# An antibody Fv against a DUF4783 domain-containing protein

The target is a DUF4783 domain-containing protein from Bacteroidota.

Target sequence: MYRVLSIFLLAGLCQLQAGAQIIPDGMGDAFGKGDAKALSAFFHESLEMTITGTDHHVSKAQATRILDSFFKSNPPLAFQVSFEGLKENSKYAIGTLKTENNTYRVNIFFLDREKQKLIYYLTIEKASLYELEP

Starting Fv, numbered sequentially along each chain: VH: EVQLQQSGPELVKPGASVKMSCKASGYTDTNYDMNWVKQSHGKSLEWIGRINMGNGDTFYNQKFKGKATLTVDKSSRTAHMELRSLTSADSALYFCVRFYYDEDDAPSYWGQGTTVTVSS VL: DILLTQSPAILSVSPGERVSFSCRASQSVFDLLHWYQQRTNGSPRLVIKYATELQSGIPSRFSGSGSGTDFTLSINSVESEDIADYYCQQLFSSTLTFGGGTKLEIK

Predicted structure:
Amino acid sequence: MYRVLSIFLLAGLCQLQAGAQIIPDGMGDAFGKGDAKALSAFFHESLEMTITGTDHHVSKAQATRILDSFFKSNPPLAFQVSFEGLKENSKYAIGTLKTENNTYRVNIFFLDREKQKLIYYLTIEKASLYELEP
Amino acid sequence: EVQLQQSGPELVKPGASVKMSCKASGYTDTNYDMNWVKQSHGKSLEWIGRINMGNGDTFYNQKFKGKATLTVDKSSRTAHMELRSLTSADSALYFCVRFYYDEDDAPSYWGQGTTVTVSS
Amino acid sequence: DILLTQSPAILSVSPGERVSFSCRASQSVFDLLHWYQQRTNGSPRLVIKYATELQSGIPSRFSGSGSGTDFTLSINSVESEDIADYYCQQLFSSTLTFGGGTKLEIK
């Protein structure tokens, strides 16, 4: 079961790409496994987060702990990137995180630093029925 | 051995300002937050804000913006808090504290507290 | 802000009894909740971290449980040294908050 979910996450990332990939290698897998420590490798030293309607201005360490707590309460089943793009010179990705409890929309905004994409803004919010329509 | 040593008690008049200190020793890291907490006579605890000991970045409880100012002297590893326009409502015990976060892999400690008494 | 409501305000128990402290959050804080003990004229000290993890040096008679909005600190056999005020603290919101406290008395 969970190995199939990991395969779907990787396959989902490949299926969503029509050119150069924006989301770094391994980030989708980390979301799908609920591995906050692995995700922290992609964090800027401080970042903005919105987790279930609560805003955070936090360090990398604090963000990691908050995400770990979220994943423990909402164990992921699958993560798929649905869209990648540019907004005012910021690269971003939108994904769907399926968990045991709910499906969440994930918005990820990146800062390019020395050929590395670092997350500076991240949102995880419960997806609406309109967002889940094929 | 970790210690957070706070400055001694303050007796001040209404309208004045007070500046207190918190010297951190024994920590091997510098990239962490020092927090300040007010304990009032009813024993309630209120978080005032935090300052990063390494870079001086601050974040305040909205309730204390304009009342409290947090600074750090990096060379002496000393955090400071200034309280302005004091009233009797500011009479309290004030702690500096490093809260526990397992990602920091460092112990949590509270200072011994600084008593501020605002006398009319 | 996330409100933490502690109940009861005072717990009065005999030595050796089991006691439980309640902390209820106005919204989910997941497991991002610490418990502190503060003895008379002392500074708070960490007892339970992240809702359930016993802090090093704290007696094993202390335990924590809960997640989300409902949290419990328990002492399975109260001793006289446990007389103190007990506070919960959430670390989920960037504006950190504490509960109003519960006083433990031995009687």

However plausible they look, all structures and binding effects here are computed, not measured.

## The light chain along the target helix

The first design evaluates light-chain tyrosine 50 to glutamate, in CDR-L2, and is predicted to bind more loosely than the starting Fv. Tyr50 rests against the target's helical Arg65, whereas the variant cannot be placed reliably. Although glutamate offers an opposite charge, the arginine here probably benefits more from a flat ring to lie against.

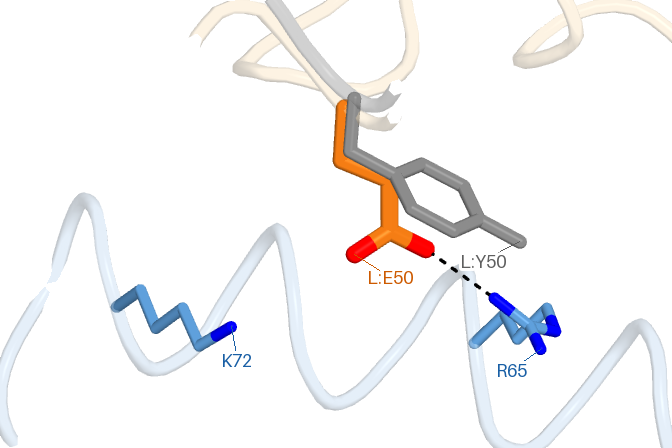
Light-chain tyrosine 50 to glutamate near target Arg65 and Lys72, with the old side chain gray, the new one orange and target residues blue. The close-ups each come from a single predicted structure, whose polar contacts are dashed; the text goes by what most predictions agree on, which may be fewer bonds.

For light-chain leucine 32 to tryptophan, in CDR-L1, the computed result is a loss relative to the running best. Leu32 fits against the target's Arg65, Ile66 and Ser69. With tryptophan the binding arrangement becomes uncertain, perhaps because the indole is too bulky for this space.

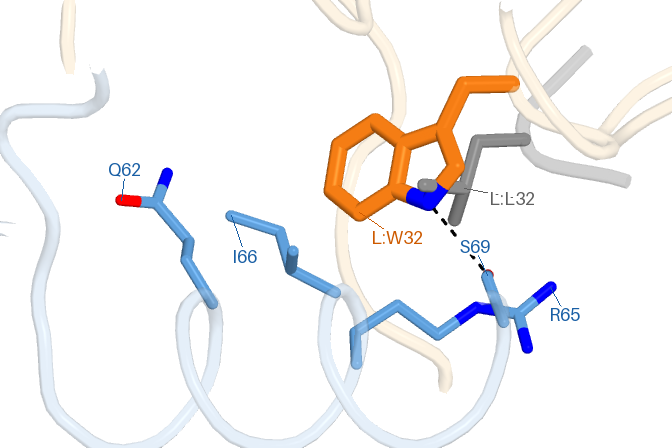
Light-chain leucine 32 to tryptophan near target Gln62, Arg65, Ile66 and Ser69.

The predicted verdict on light-chain phenylalanine 30 to leucine with serine 94 to threonine is essentially unchanged binding. In CDR-L1, Leu30 still covers the target's Ser69 and Phe70 but no longer reaches Ser73. In CDR-L3, Thr94 preserves serine's hydrogen bond to the backbone of target His57. Both replacements conserve the original chemistry, which may explain the tolerance.

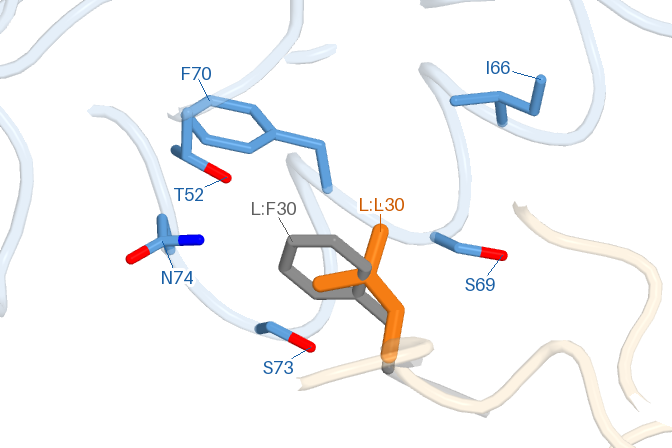
Light-chain phenylalanine 30 to leucine near target Ser69, Phe70 and Ser73.

## CDR-H3 and the light-chain aromatics

Taken alone, heavy-chain glutamate 103 to tyrosine is predicted to bind more tightly than the running best. Glu103, in CDR-H3, lies against target Ala61. Tyrosine lies across the target's Thr64 and Arg65, and heavy-chain Asp102 now nestles against that arginine as well as pairing with its charge. The broad ring seems to cover the helix better, and the replacement is carried forward.

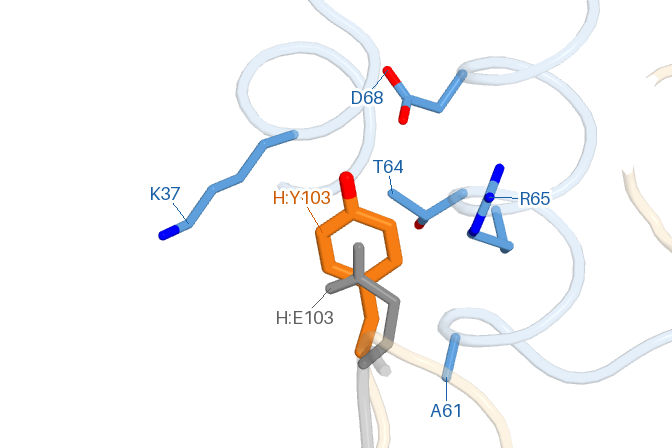
Heavy-chain glutamate 103 to tyrosine near target Ala61, Thr64 and Arg65.

Light-chain phenylalanine 30 to asparagine with phenylalanine 92 to isoleucine draws a computed call of far worse. Phe30 covers the target's Ser69, Phe70 and Ser73, while Phe92, in CDR-L3, meets target Ile51, Thr54, His56 and Ile66, bridging strand and helix. No dependable complex emerges without the two rings. Lost hydrophobic surface is a likely cause, though neither replacement can be blamed separately.

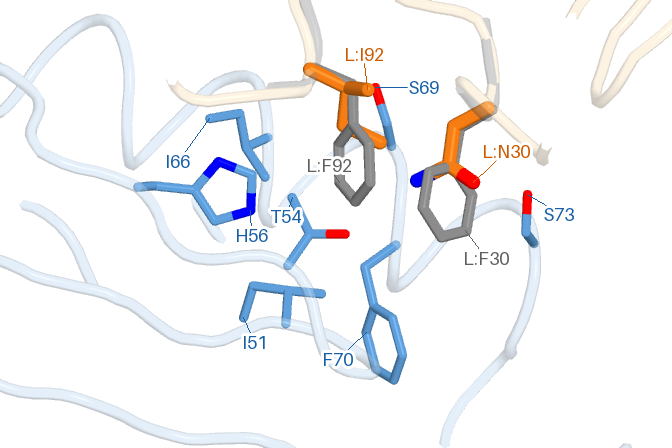
Light-chain phenylalanine 92 to isoleucine and phenylalanine 30 to asparagine, laid onto the earlier design's pose near target His56, Ile66 and Phe70.

## Around the target's His57 strand

If heavy-chain phenylalanine 59 to methionine is engineered into CDR-H2, the target is expected to find a virtually unchanged partner. Phe59 only grazes target His57, and methionine makes no lasting contact, so there appears to be little to lose.

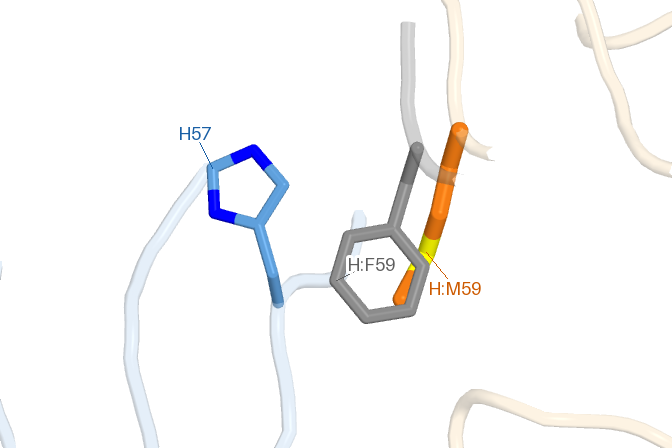
Heavy-chain phenylalanine 59 to methionine near target His57.

The next design evaluates light-chain phenylalanine 30 to tyrosine with serine 94 to aspartate, and is modelled as a tighter binder than the running best. Tyr30 retains the ring's contacts with target Ser69, Phe70 and Ser73. Asp94 keeps the hydrogen bond to the target's His57 backbone, adds one to its side chain, and sits against His56 and His57. These additions suggest a role for aspartate, but the pair is tested, and retained, together.

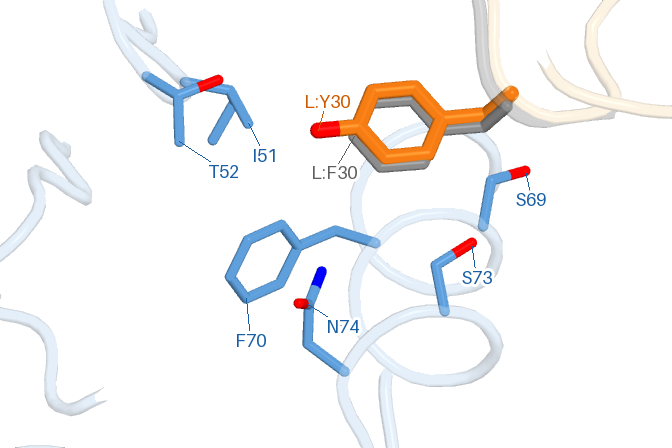
Light-chain phenylalanine 30 to tyrosine near target Ser69, Phe70 and Ser73.

For heavy-chain aspartate 33 to valine with light-chain aspartate 94 to glycine, the predicted result is a large loss. Heavy-chain position 33, in CDR-H1, merely trades a glancing contact with target Gln62 for one with Ser59. Light-chain Gly94 gives up the hydrogen bonds to target His57 and only brushes Asp55 and His56. That is the likelier cause, although the design does not isolate it.

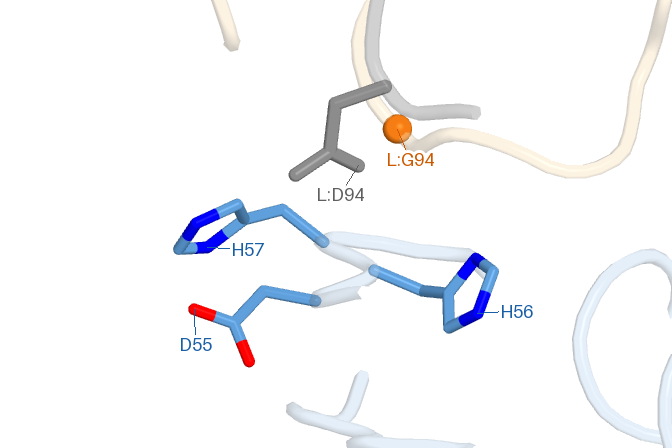
Light-chain aspartate 94 to glycine near target Asp55, His56 and His57.

## Heavy-chain Arg50 and the helix contacts

The computed verdict on heavy-chain arginine 50 to threonine with light-chain tyrosine 30 to histidine is greatly reduced binding. Arg50, in CDR-H2, donates a hydrogen bond to the target's His57 backbone, and Tyr30 covers the helix around target Phe70. The variant finds no well-defined position. Threonine's short reach, histidine's smaller and more polar ring, or both could be responsible.

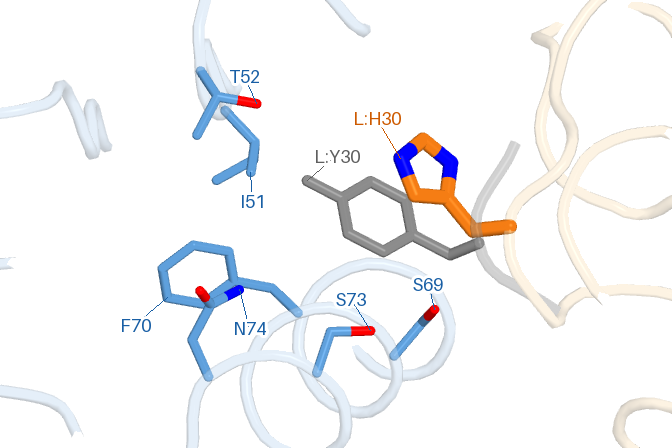
Light-chain tyrosine 30 to histidine near target Ser69, Phe70 and Ser73.

Taken together, heavy-chain arginine 50 to asparagine and tyrosine 103 to arginine are predicted to bind about as tightly as the running best. Asn50 loses the bond to target His57. Arg103 forms a salt bridge with target Asp68 and still touches Arg65, but gives up Ala61 and Thr64 and approaches the like charges of Arg65 and Lys72.

Elsewhere, light-chain Tyr30 gains a hydrogen bond to target Thr52, while heavy-chain Phe59 and Asp102 lose packing against target His57 and Arg65, respectively. Gains and losses may cancel, and Arg50 is evidently dispensable in this combination. Neither replacement is kept.

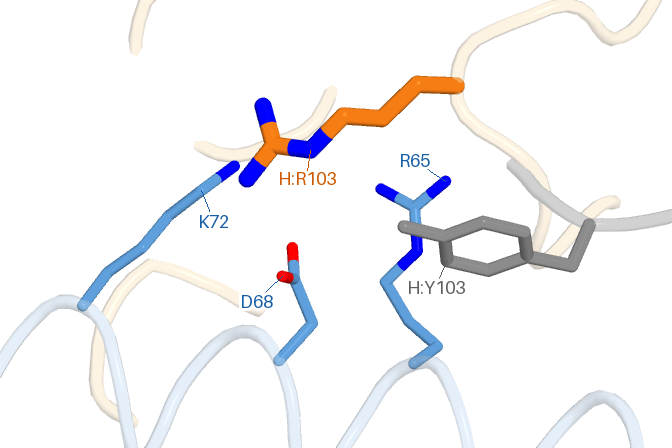
Heavy-chain tyrosine 103 to arginine near target Arg65, Asp68 and Lys72, with the old binder laid onto the new pose.

## Around the target's Ile66 and Gln62

For light-chain leucine 32 to isoleucine with phenylalanine 92 to tyrosine, the predicted call is better, and both enter the running best. Ile32 keeps the target's Ile66 and Ser69 but leaves Arg65. Tyr92, like phenylalanine, lies against target Thr54, His56 and Ile66 and hydrogen-bonds to His56 through its own backbone. No new contact explains the gain.

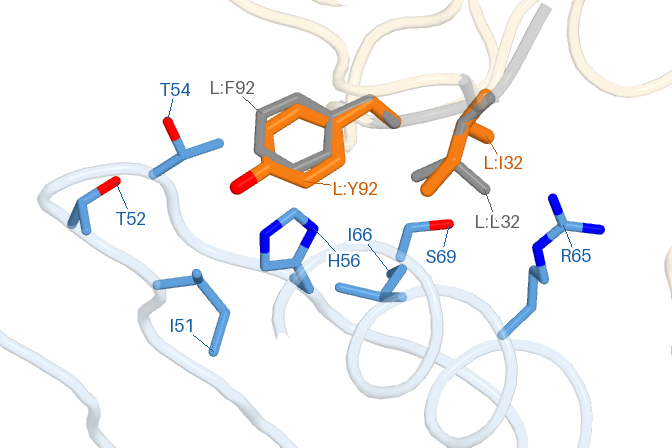
Light-chain phenylalanine 92 to tyrosine and leucine 32 to isoleucine near target Thr54, His56, Ile66 and Ser69.

If heavy-chain tyrosine 101 to asparagine is introduced into CDR-H3, the target is expected to find a tighter partner. Tyr101 simply leans on target Gln62, whereas Asn101 hydrogen-bonds to it and touches Ala61. Heavy-chain Tyr103 gains packing and a hydrogen bond with target Asp68, although heavy-chain Asp102 now lies near that like charge. The smaller amide may let the loop settle more closely, and it is carried forward.

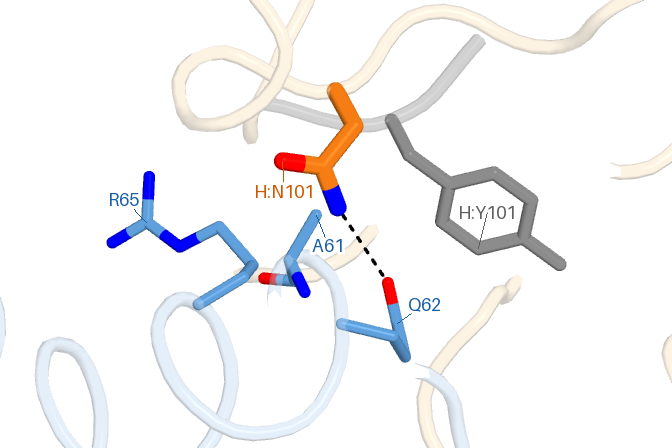
Heavy-chain tyrosine 101 to asparagine near target Ala61, Gln62 and Arg65.

## CDR-L3 and CDR-H1

The design with light-chain tyrosine 92 to arginine is predicted to be a much looser binder than the running best. The tyrosine ring spans the target's Thr54, His56 and Ile66, and with arginine no trustworthy arrangement is found. A flexible, charged side chain probably fits poorly on this partly hydrophobic patch.

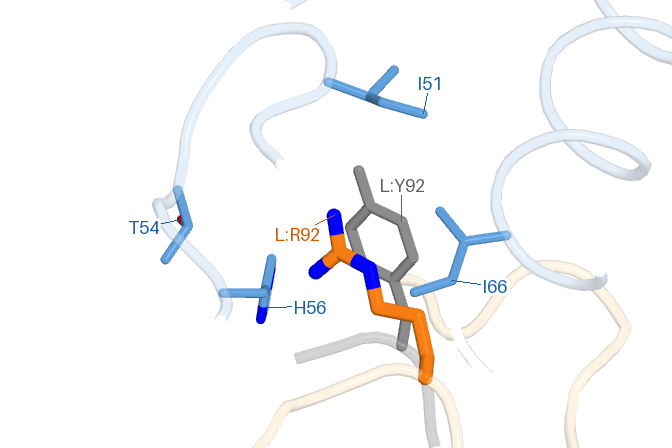
Light-chain tyrosine 92 to arginine near target Ile51, Thr54, His56 and Ile66.

For heavy-chain aspartate 33 to glutamate, the computed result is near parity with the running best. Asp33 has no persistent target contact at this stage, and the longer glutamate only skims target Ser59, consistent with a peripheral position.

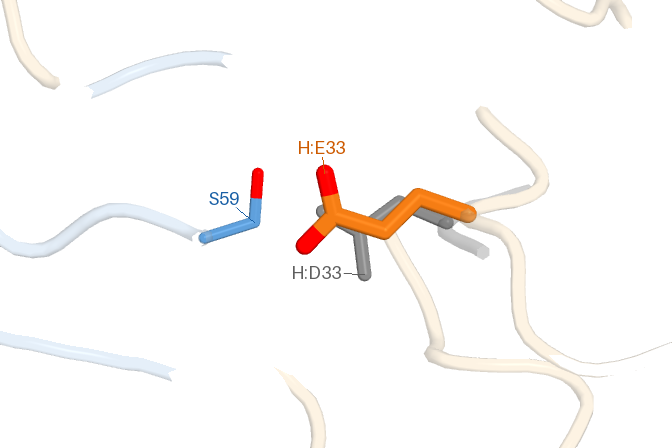
Heavy-chain aspartate 33 to glutamate near target Ser59.

The predicted verdict on light-chain aspartate 94 to leucine is sharply reduced binding. Leucine lies against the target's Asp55, His56 and His57 but cannot reproduce aspartate's hydrogen bonds, and heavy-chain Phe59 loses its contact with target His57. Filling the space apparently cannot substitute for polar pairing.

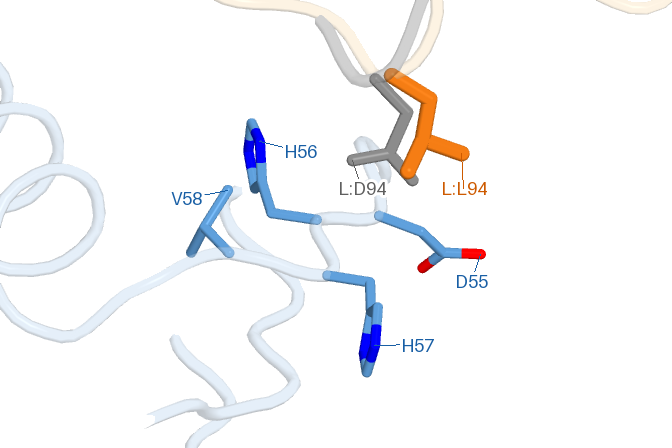
Light-chain aspartate 94 to leucine near target Asp55, His56, His57 and Val58.

## The assembled interface

The overall best design carries heavy-chain Asn101 and Tyr103 with light-chain Tyr30, Ile32, Tyr92 and Asp94. It is predicted to bind far better than the starting Fv, with a confidently modelled interface.

Final sequence: VH: EVQLQQSGPELVKPGASVKMSCKASGYTDTNYDMNWVKQSHGKSLEWIGRINMGNGDTFYNQKFKGKATLTVDKSSRTAHMELRSLTSADSALYFCVRFYNDYDDAPSYWGQGTTVTVSS VL: DILLTQSPAILSVSPGERVSFSCRASQSVYDILHWYQQRTNGSPRLVIKYATELQSGIPSRFSGSGSGTDFTLSINSVESEDIADYYCQQLYSDTLTFGGGTKLEIK

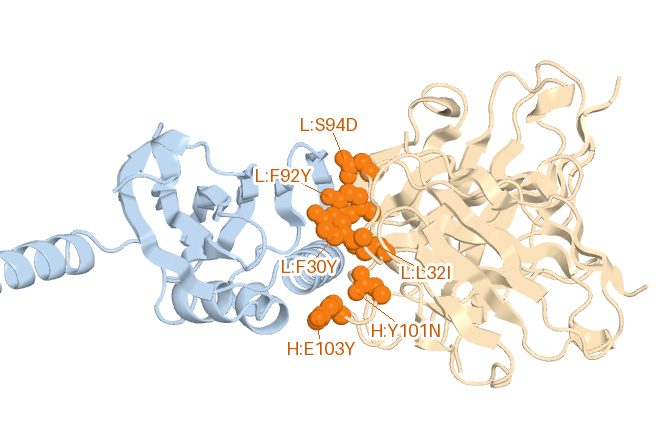
The whole final complex, with the target pale blue, the binder pale orange and side chains that differ from the start shown as orange spheres.

On the target's strand, the predictions favor an aromatic ring at light-chain 92, bridging His56 and the helical Ile66, and a small hydrogen-bonding side chain at light-chain 94, facing His57. Aspartate serves there in the best design, while serine and threonine also reach the target backbone.

Along the helix, they favor a hydrophobic or aromatic residue at light-chain 30 over target Phe70, and a medium aliphatic one at light-chain 32 beside target Ile66. The target's Arg65 is met by the rings of light-chain Tyr50 and heavy-chain Tyr103, and by salt bridges from light-chain Asp31 and heavy-chain Asp102, two acids never varied here. A compact amide at heavy-chain 101 suits target Gln62.

In the light chain, the predictions argue against glutamate at 50, tryptophan at 32, arginine at 92 and leucine at 94. Asparagine or histidine at 30, isoleucine at 92 and glycine at 94 also warrant caution, though each appears only alongside another replacement. Conservative changes at heavy-chain 33 and 59 make little predicted difference.